Mutations in a nanobody designed against Imm1

The target is the Streptomyces immunity protein Imm1, or possibly one domain of it: MSVVWAATALETGWFSGLERHSTVQDLEAHIKALRTGFDQGYLEIRRPDGDLPYLALGFKADRAVLHLFDNSGGVSLRVGDDPAAADAEVEVLIMDELHAFTGDFALFVDRAWSIVHDFAQTGTCGELGDWYEL

The starting nanobody, numbered sequentially rather than by an antibody scheme, is: QVQLVESGGGLVQAGGSLRLSCAASGYTSSIFRMGWYRQAPGKERELVAGIRVRGGSTYYADSVKGRFTISRDNAKNTVYLQMNSLKPEDTAVYYCAAVVVSFSSRMYWGQGTQVTVSS

Predicted complex (target, then binder):
Amino acid sequence: MSVVWAATALETGWFSGLERHSTVQDLEAHIKALRTGFDQGYLEIRRPDGDLPYLALGFKADRAVLHLFDNSGGVSLRVGDDPAAADAEVEVLIMDELHAFTGDFALFVDRAWSIVHDFAQTGTCGELGDWYEL
Amino acid sequence: QVQLVESGGGLVQAGGSLRLSCAASGYTSSIFRMGWYRQAPGKERELVAGIRVRGGSTYYADSVKGRFTISRDNAKNTVYLQMNSLKPEDTAVYYCAAVVVSFSSRMYWGQGTQVTVSS
């Protein structure tokens, strides 16, 4: 299964806009390496068949935020799975800067990865009610 | 860019009721949720009740569930906290808060309104 993605570079910790074409397993390995190395990263992920939709994944430590850039030019933010975590303040990497979010939109990195993996397989981002359209 | 103004606090005897109001102004179309927090002297601020603007789903802390009700008037961008069966341990400064979402999200706070429940 093929994906197209750009990511924080393992060598520098800086986001490269250069797209890679790879297997999903290579993408997963890159994320794992970022977690082990810098404990943060930013990635943009799409399917090979078009520029849109794509997901933007930002993470730091064990928390992540997902933005969806859809076919209509809209942007949505994934609502977190745990309402009890809404009070938390989290920071995640967006490109090369830390951005603050309320816990309303925080996911565990493993959960965010499962959403990215499903997107790579199906071209869909899950249920409509889980995404807050900006 | 969102301003929040609370009202309705005061002194009330145990078992009594109060209704707090919070009016939002500014860029209110970007509000994801509004809610009420409280802070008693020497304690950390805690979430009491919240309501999402889209869909209207609500949240309550266990300590107030069944006694407090949050509601929203969409036309006025105003949320209310109806507080019934008040107890001395409900004494605190109550703060209105709003989560505003654009590319990121942040929380805005009102100045707070004192609620004192006497025994």

Every structure and every effect on binding that we discuss is computed, not measured.

Mutant 1. We begin in the binder's CDR3 with p.Ser105Leu. The serine hydrogen-bonds to the target's Thr102, including its backbone, and rests against target Phe105. Predicted affinity is much lower, and the nanobody has no reliable placement on the target. Leucine probably crowds a spot suited to a small hydroxyl group.

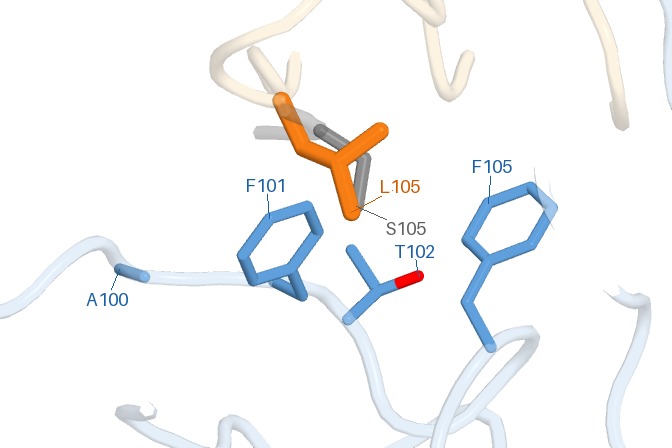
The site of p.Ser105Leu beside Ala100, Phe101, Thr102 and Phe105, with the old side chain gray, the new one orange and target residues blue. Only one of the repeated predictions is pictured each time, with dashes for its possible hydrogen bonds; the text follows the consensus of the predictions, so the two can differ.

Mutant 2. Next door, p.Ser104Leu replaces a serine lying against the target's Phe101. This gives lower predicted affinity. Leucine keeps that contact and reaches target His99, but binder Arg33 loses its hydrogen bond to the backbone of target Ala86. The extra bulk may shift how the nanobody sits.

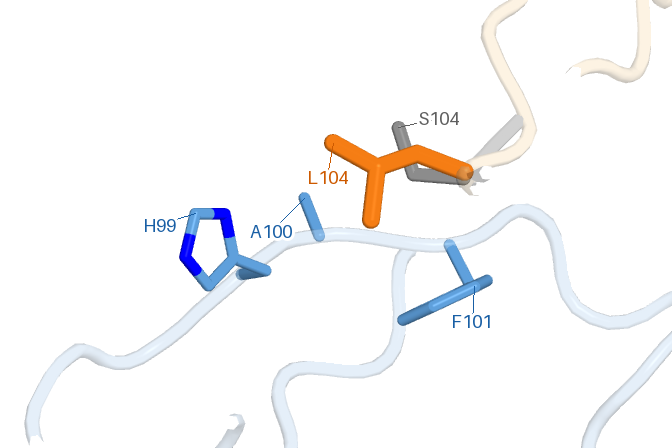
The site of p.Ser104Leu, with target His99, Ala100 and Phe101.

Mutant 3. Now take p.Phe103Pro, also in CDR3. The phenylalanine contacts the target's His67 and Ile94, and its backbone hydrogen-bonds to His67. Predicted affinity comes out lower. Proline only grazes target Leu77 and Phe101. Losing the ring and the hydrogen bond may matter in this particular design, though we cannot separate the two.

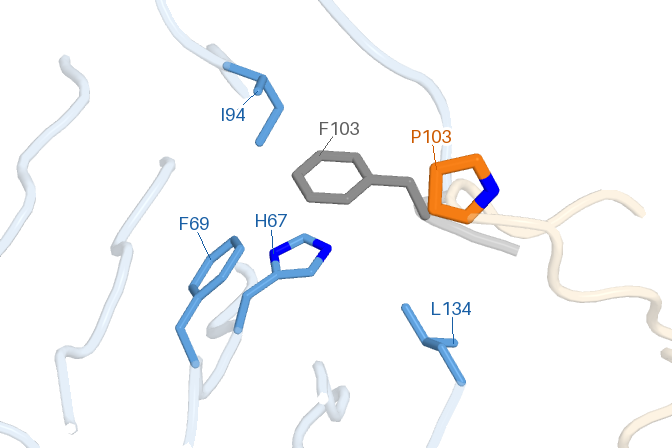
The site of p.Phe103Pro, with target His67, Phe69, Ile94 and Leu134.

Mutant 4. In CDR2, p.Arg54Glu reverses the charge of a residue that lies against the target's Tyr132 and hydrogen-bonds to the backbone of target Glu133. The result is lower predicted affinity. Glutamate merely brushes Tyr132. Its side chain cannot donate a hydrogen bond, and its charge probably suits this acidic neighborhood poorly.

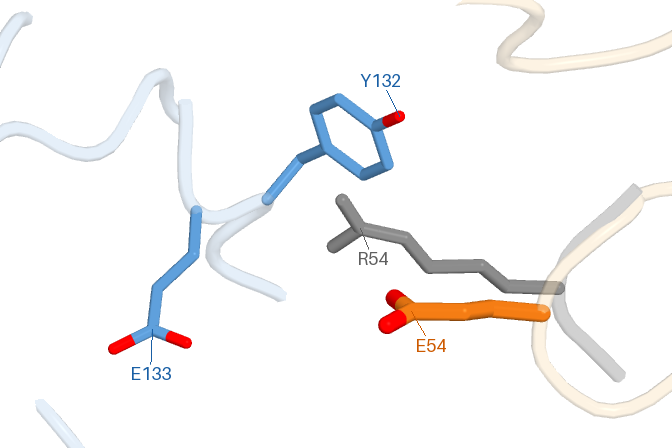
The site of p.Arg54Glu, with target Tyr132 and Glu133.

Mutant 5. Back in CDR3, p.Ser102Phe changes a serine that hardly reaches the target's Leu134. Predicted affinity is lower. The ring makes no more of Leu134 than serine does, although binder Val101 now contacts it. The contacts do not explain the loss.

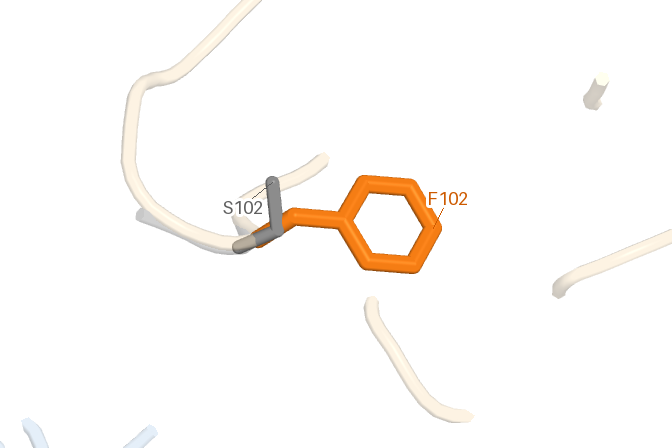
The site of p.Ser102Phe, with no target residue near enough to draw.

Mutant 6. With p.Arg54Tyr we return to the arginine that engages target Tyr132 and the Glu133 backbone. The mutant has lower predicted affinity. Tyrosine sits against the target's Asp130 and Tyr132 but, like glutamate, misses the hydrogen bond. Packing alone apparently cannot replace arginine's long, positively charged donor.

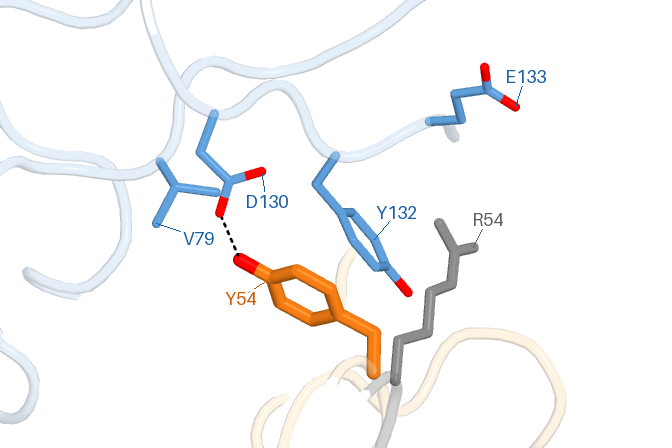
The site of p.Arg54Tyr, with target Val79, Asp130, Tyr132 and Glu133.

Mutant 7. Consider p.Val101Glu, at a CDR3 valine nestled against the target's Phe105 and Tyr132. Here predicted affinity is far lower, and no dependable bound arrangement emerges. The likely reason is the cost of taking a charge out of water and pressing it against aromatic rings.

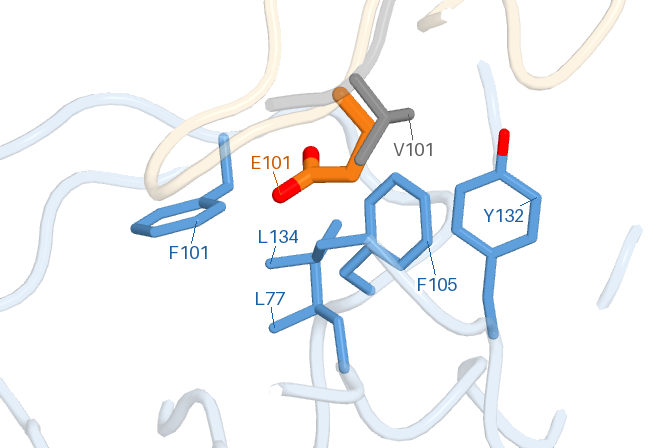
The site of p.Val101Glu, with target Leu77, Phe101, Phe105, Tyr132 and Leu134.

Mutant 8. The mutation p.Ser104Trp puts the largest side chain in place of the serine beside target Phe101. We get lower predicted affinity. Tryptophan touches the target's Ile94, His99 and Phe101, so, as with leucine, wider contact does not pay. Perhaps the loop accommodates bulk poorly here.

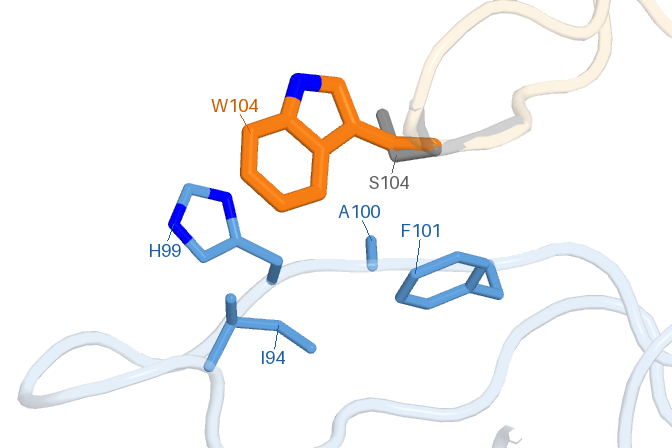
The site of p.Ser104Trp, with target Ile94, His99, Ala100 and Phe101.

Mutant 9. We move to CDR1 for p.Met34Asp, where the methionine makes no lasting contact with the target. Predicted affinity is higher, and this becomes the best design so far. Aspartate has no lasting contact either, but neighboring Arg33 gains a salt bridge to target Asp87, suggesting an indirect effect. This position usually faces a nanobody's core, so a charge here could compromise folding.

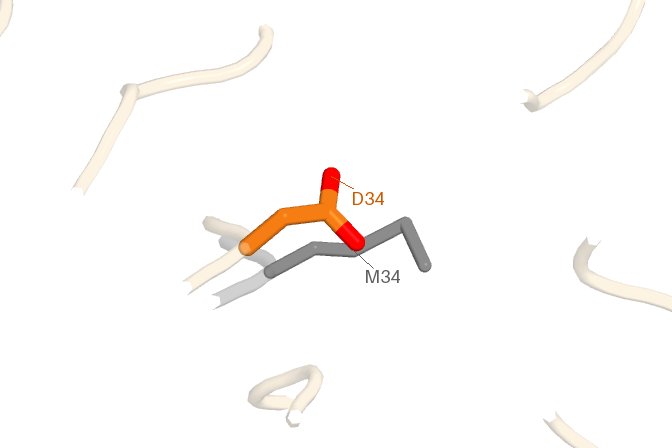
The site of p.Met34Asp, with no target residue close enough to show.

Mutant 10. On top of Asp34 comes p.Arg106Glu, at a CDR3 arginine that just skims the target's Thr102. Predicted affinity is essentially unchanged, and the mutation is not kept. Glutamate is equally peripheral. Binder Tyr59 gains contact with target Pro83 and Ala84, and binder Val99 with target Asp104, while binder Arg33 and Tyr37 lose their polar bonds to target Asp87. These shifts may cancel out.

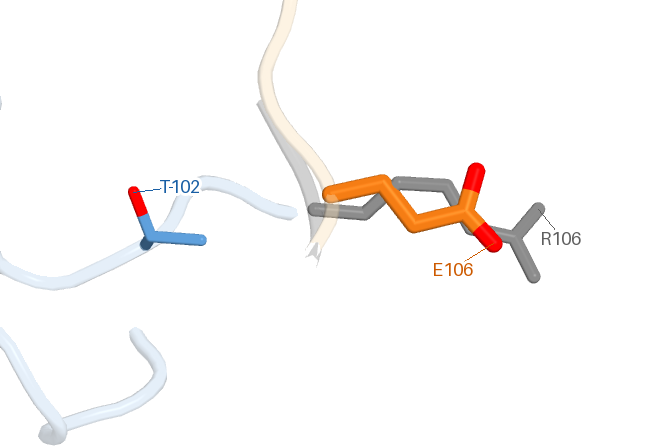
The site of p.Arg106Glu, with target Thr102.

Mutant 11. Next, p.Ser104Gly removes the side chain resting on target Phe101. Against the best design so far, predicted affinity is lower. Glycine scarcely touches the target's Ala100 and Phe101. Binder Ser105 gains backbone hydrogen bonds to target Ala100 and Thr102, but binder Phe103 lets go of target His67. Serine may hold a loop shape that both glycine and bulky residues disturb.

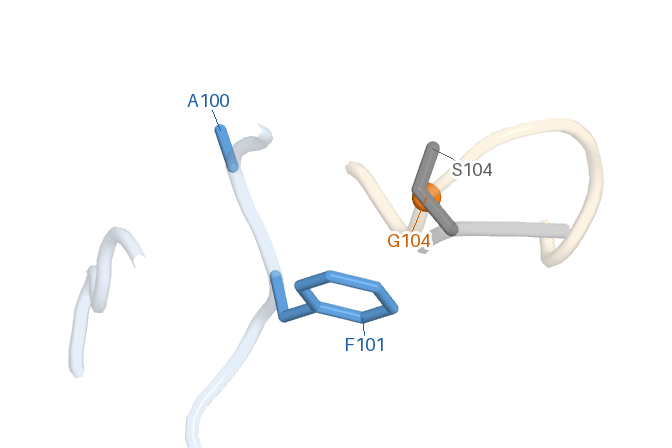
The site of p.Ser104Gly, with target Ala100 and Phe101.

Mutant 12. We revisit p.Ser102Phe, now with Asp34 present, at the serine just within reach of target Leu134. Predicted affinity is much lower this time. The ring again only grazes Leu134, leaving the contacts with no explanation to offer. An effect on the loop's shape is one possibility.

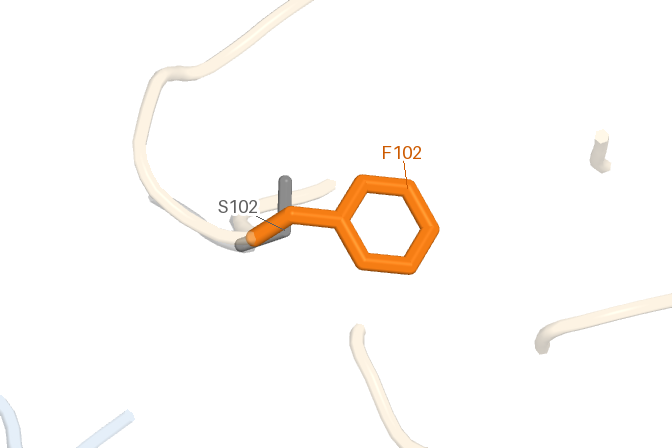
The site of p.Ser102Phe in the Asp34 design, with no target residue near enough to draw.

Mutant 13. In CDR3, p.Val99Thr swaps a methyl for a hydroxyl on a residue that contacts the target's Thr102. This yields higher predicted affinity, so the best design so far now carries Asp34 and Thr99. Threonine keeps Thr102 and both touches and hydrogen-bonds to target Asp104, plausibly because it offers a donor within valine's shape. Elsewhere, binder Arg45 takes over the salt bridge to target Asp87 from Arg33, which also loses its bond to target Ala86 and its packing against Asp104. Binder Tyr59 settles against target Pro83 and Ala84, so the gain may not be purely local.

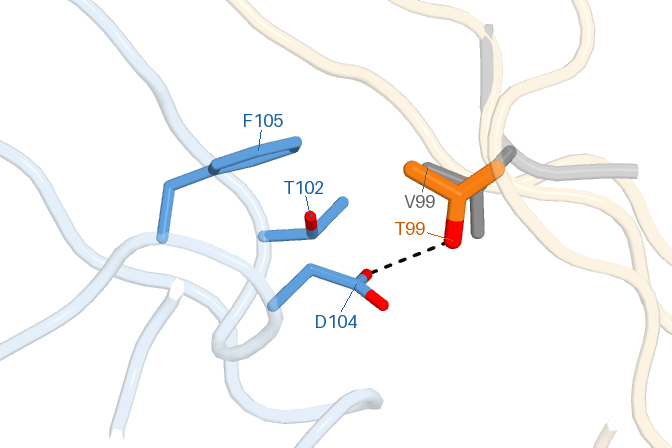
The site of p.Val99Thr, with target Thr102, Asp104 and Phe105.

Mutant 14. On this background we repeat p.Phe103Pro. The phenylalanine now contacts the target's His67, Phe69 and Ile94 and retains its backbone hydrogen bond to His67. Predicted affinity stays about level, and we keep phenylalanine. Proline only brushes target Leu77, Phe101 and Leu134, and binder Ser104 loses contact with Phe101. The improved interface elsewhere may make the ring dispensable.

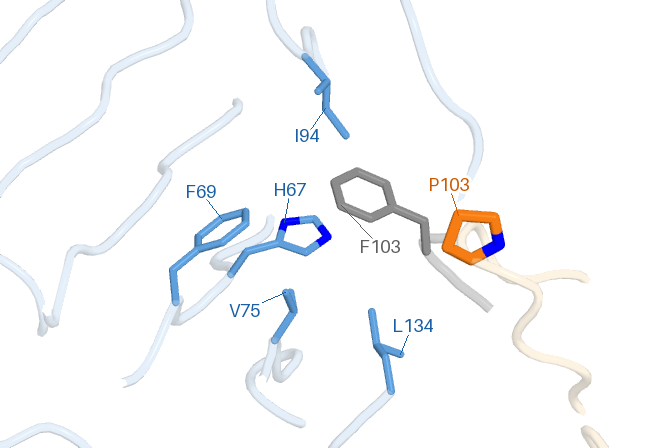
The site of p.Phe103Pro in the Asp34 and Thr99 design, with target His67, Phe69, Val75, Ile94 and Leu134.

Mutant 15. With p.Phe103Thr, a small polar residue replaces that same ring against target His67, Phe69 and Ile94. There is little change in predicted affinity, and the mutation is not carried forward. Threonine just skims target His99 and Phe101. Binder Ser105 gains a backbone hydrogen bond to target Ala100 and replaces Ser104 against Phe101, while binder Val101 reaches target Leu134 and binder Tyr59 leaves target Ala84. The new contacts may offset those lost.

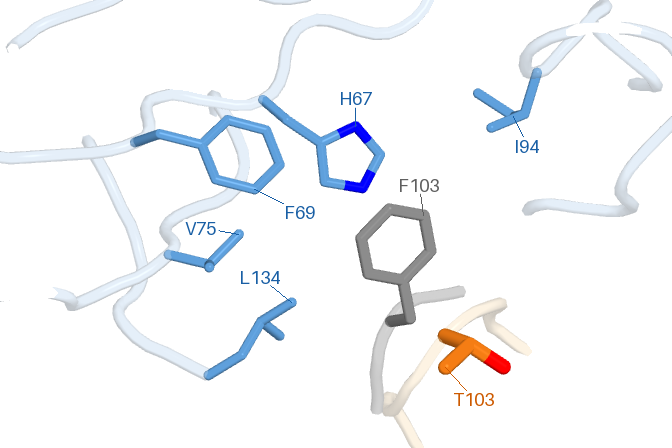
The site of p.Phe103Thr, with target His67, Phe69, Val75, Ile94 and Leu134.

The best design overall is mutant 13, combining p.Met34Asp and p.Val99Thr. Its interface is modelled with confidence, and its predicted affinity is much higher than at the start. Its sequence is: QVQLVESGGGLVQAGGSLRLSCAASGYTSSIFRDGWYRQAPGKERELVAGIRVRGGSTYYADSVKGRFTISRDNAKNTVYLQMNSLKPEDTAVYYCAATVVSFSSRMYWGQGTQVTVSS

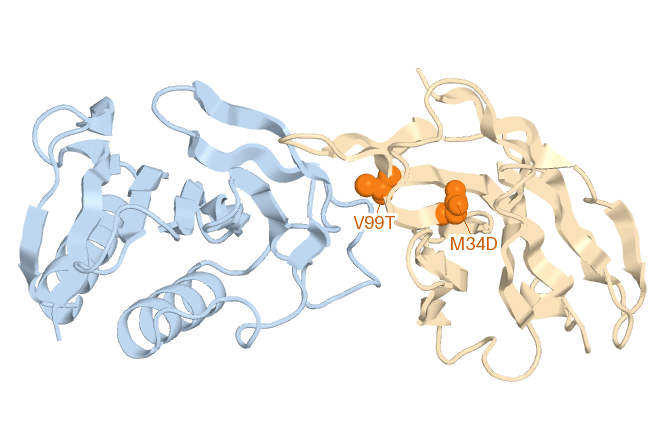
The final complex, with the target pale blue, the binder pale orange and the side chains changed from the start as orange spheres.

So what does Imm1 want from a binder? The predictions favor nonpolar cover for the target's Phe105 and Tyr132, supplied by binder Val101 and the untested Phe32. They favor small hydroxyl side chains, binder Ser105 and Thr99, bonding to target Thr102 and Asp104, and arginine at binder position 54, reaching the target's Glu133 backbone. Binder Arg33, Arg45 and Arg52, none of them mutated, pair with target Asp104, Asp87 and Asp130, respectively. Asp34 appears to help indirectly, with a caveat about folding.

Serine is preferred at binder positions 102 and 104, while Phe103, despite its many contacts, is replaceable by proline or threonine in the final design. The predictions argue against a charge like glutamate's at 101, bulk at 102, 104 or 105, glycine at 104, and giving up the arginine at 54.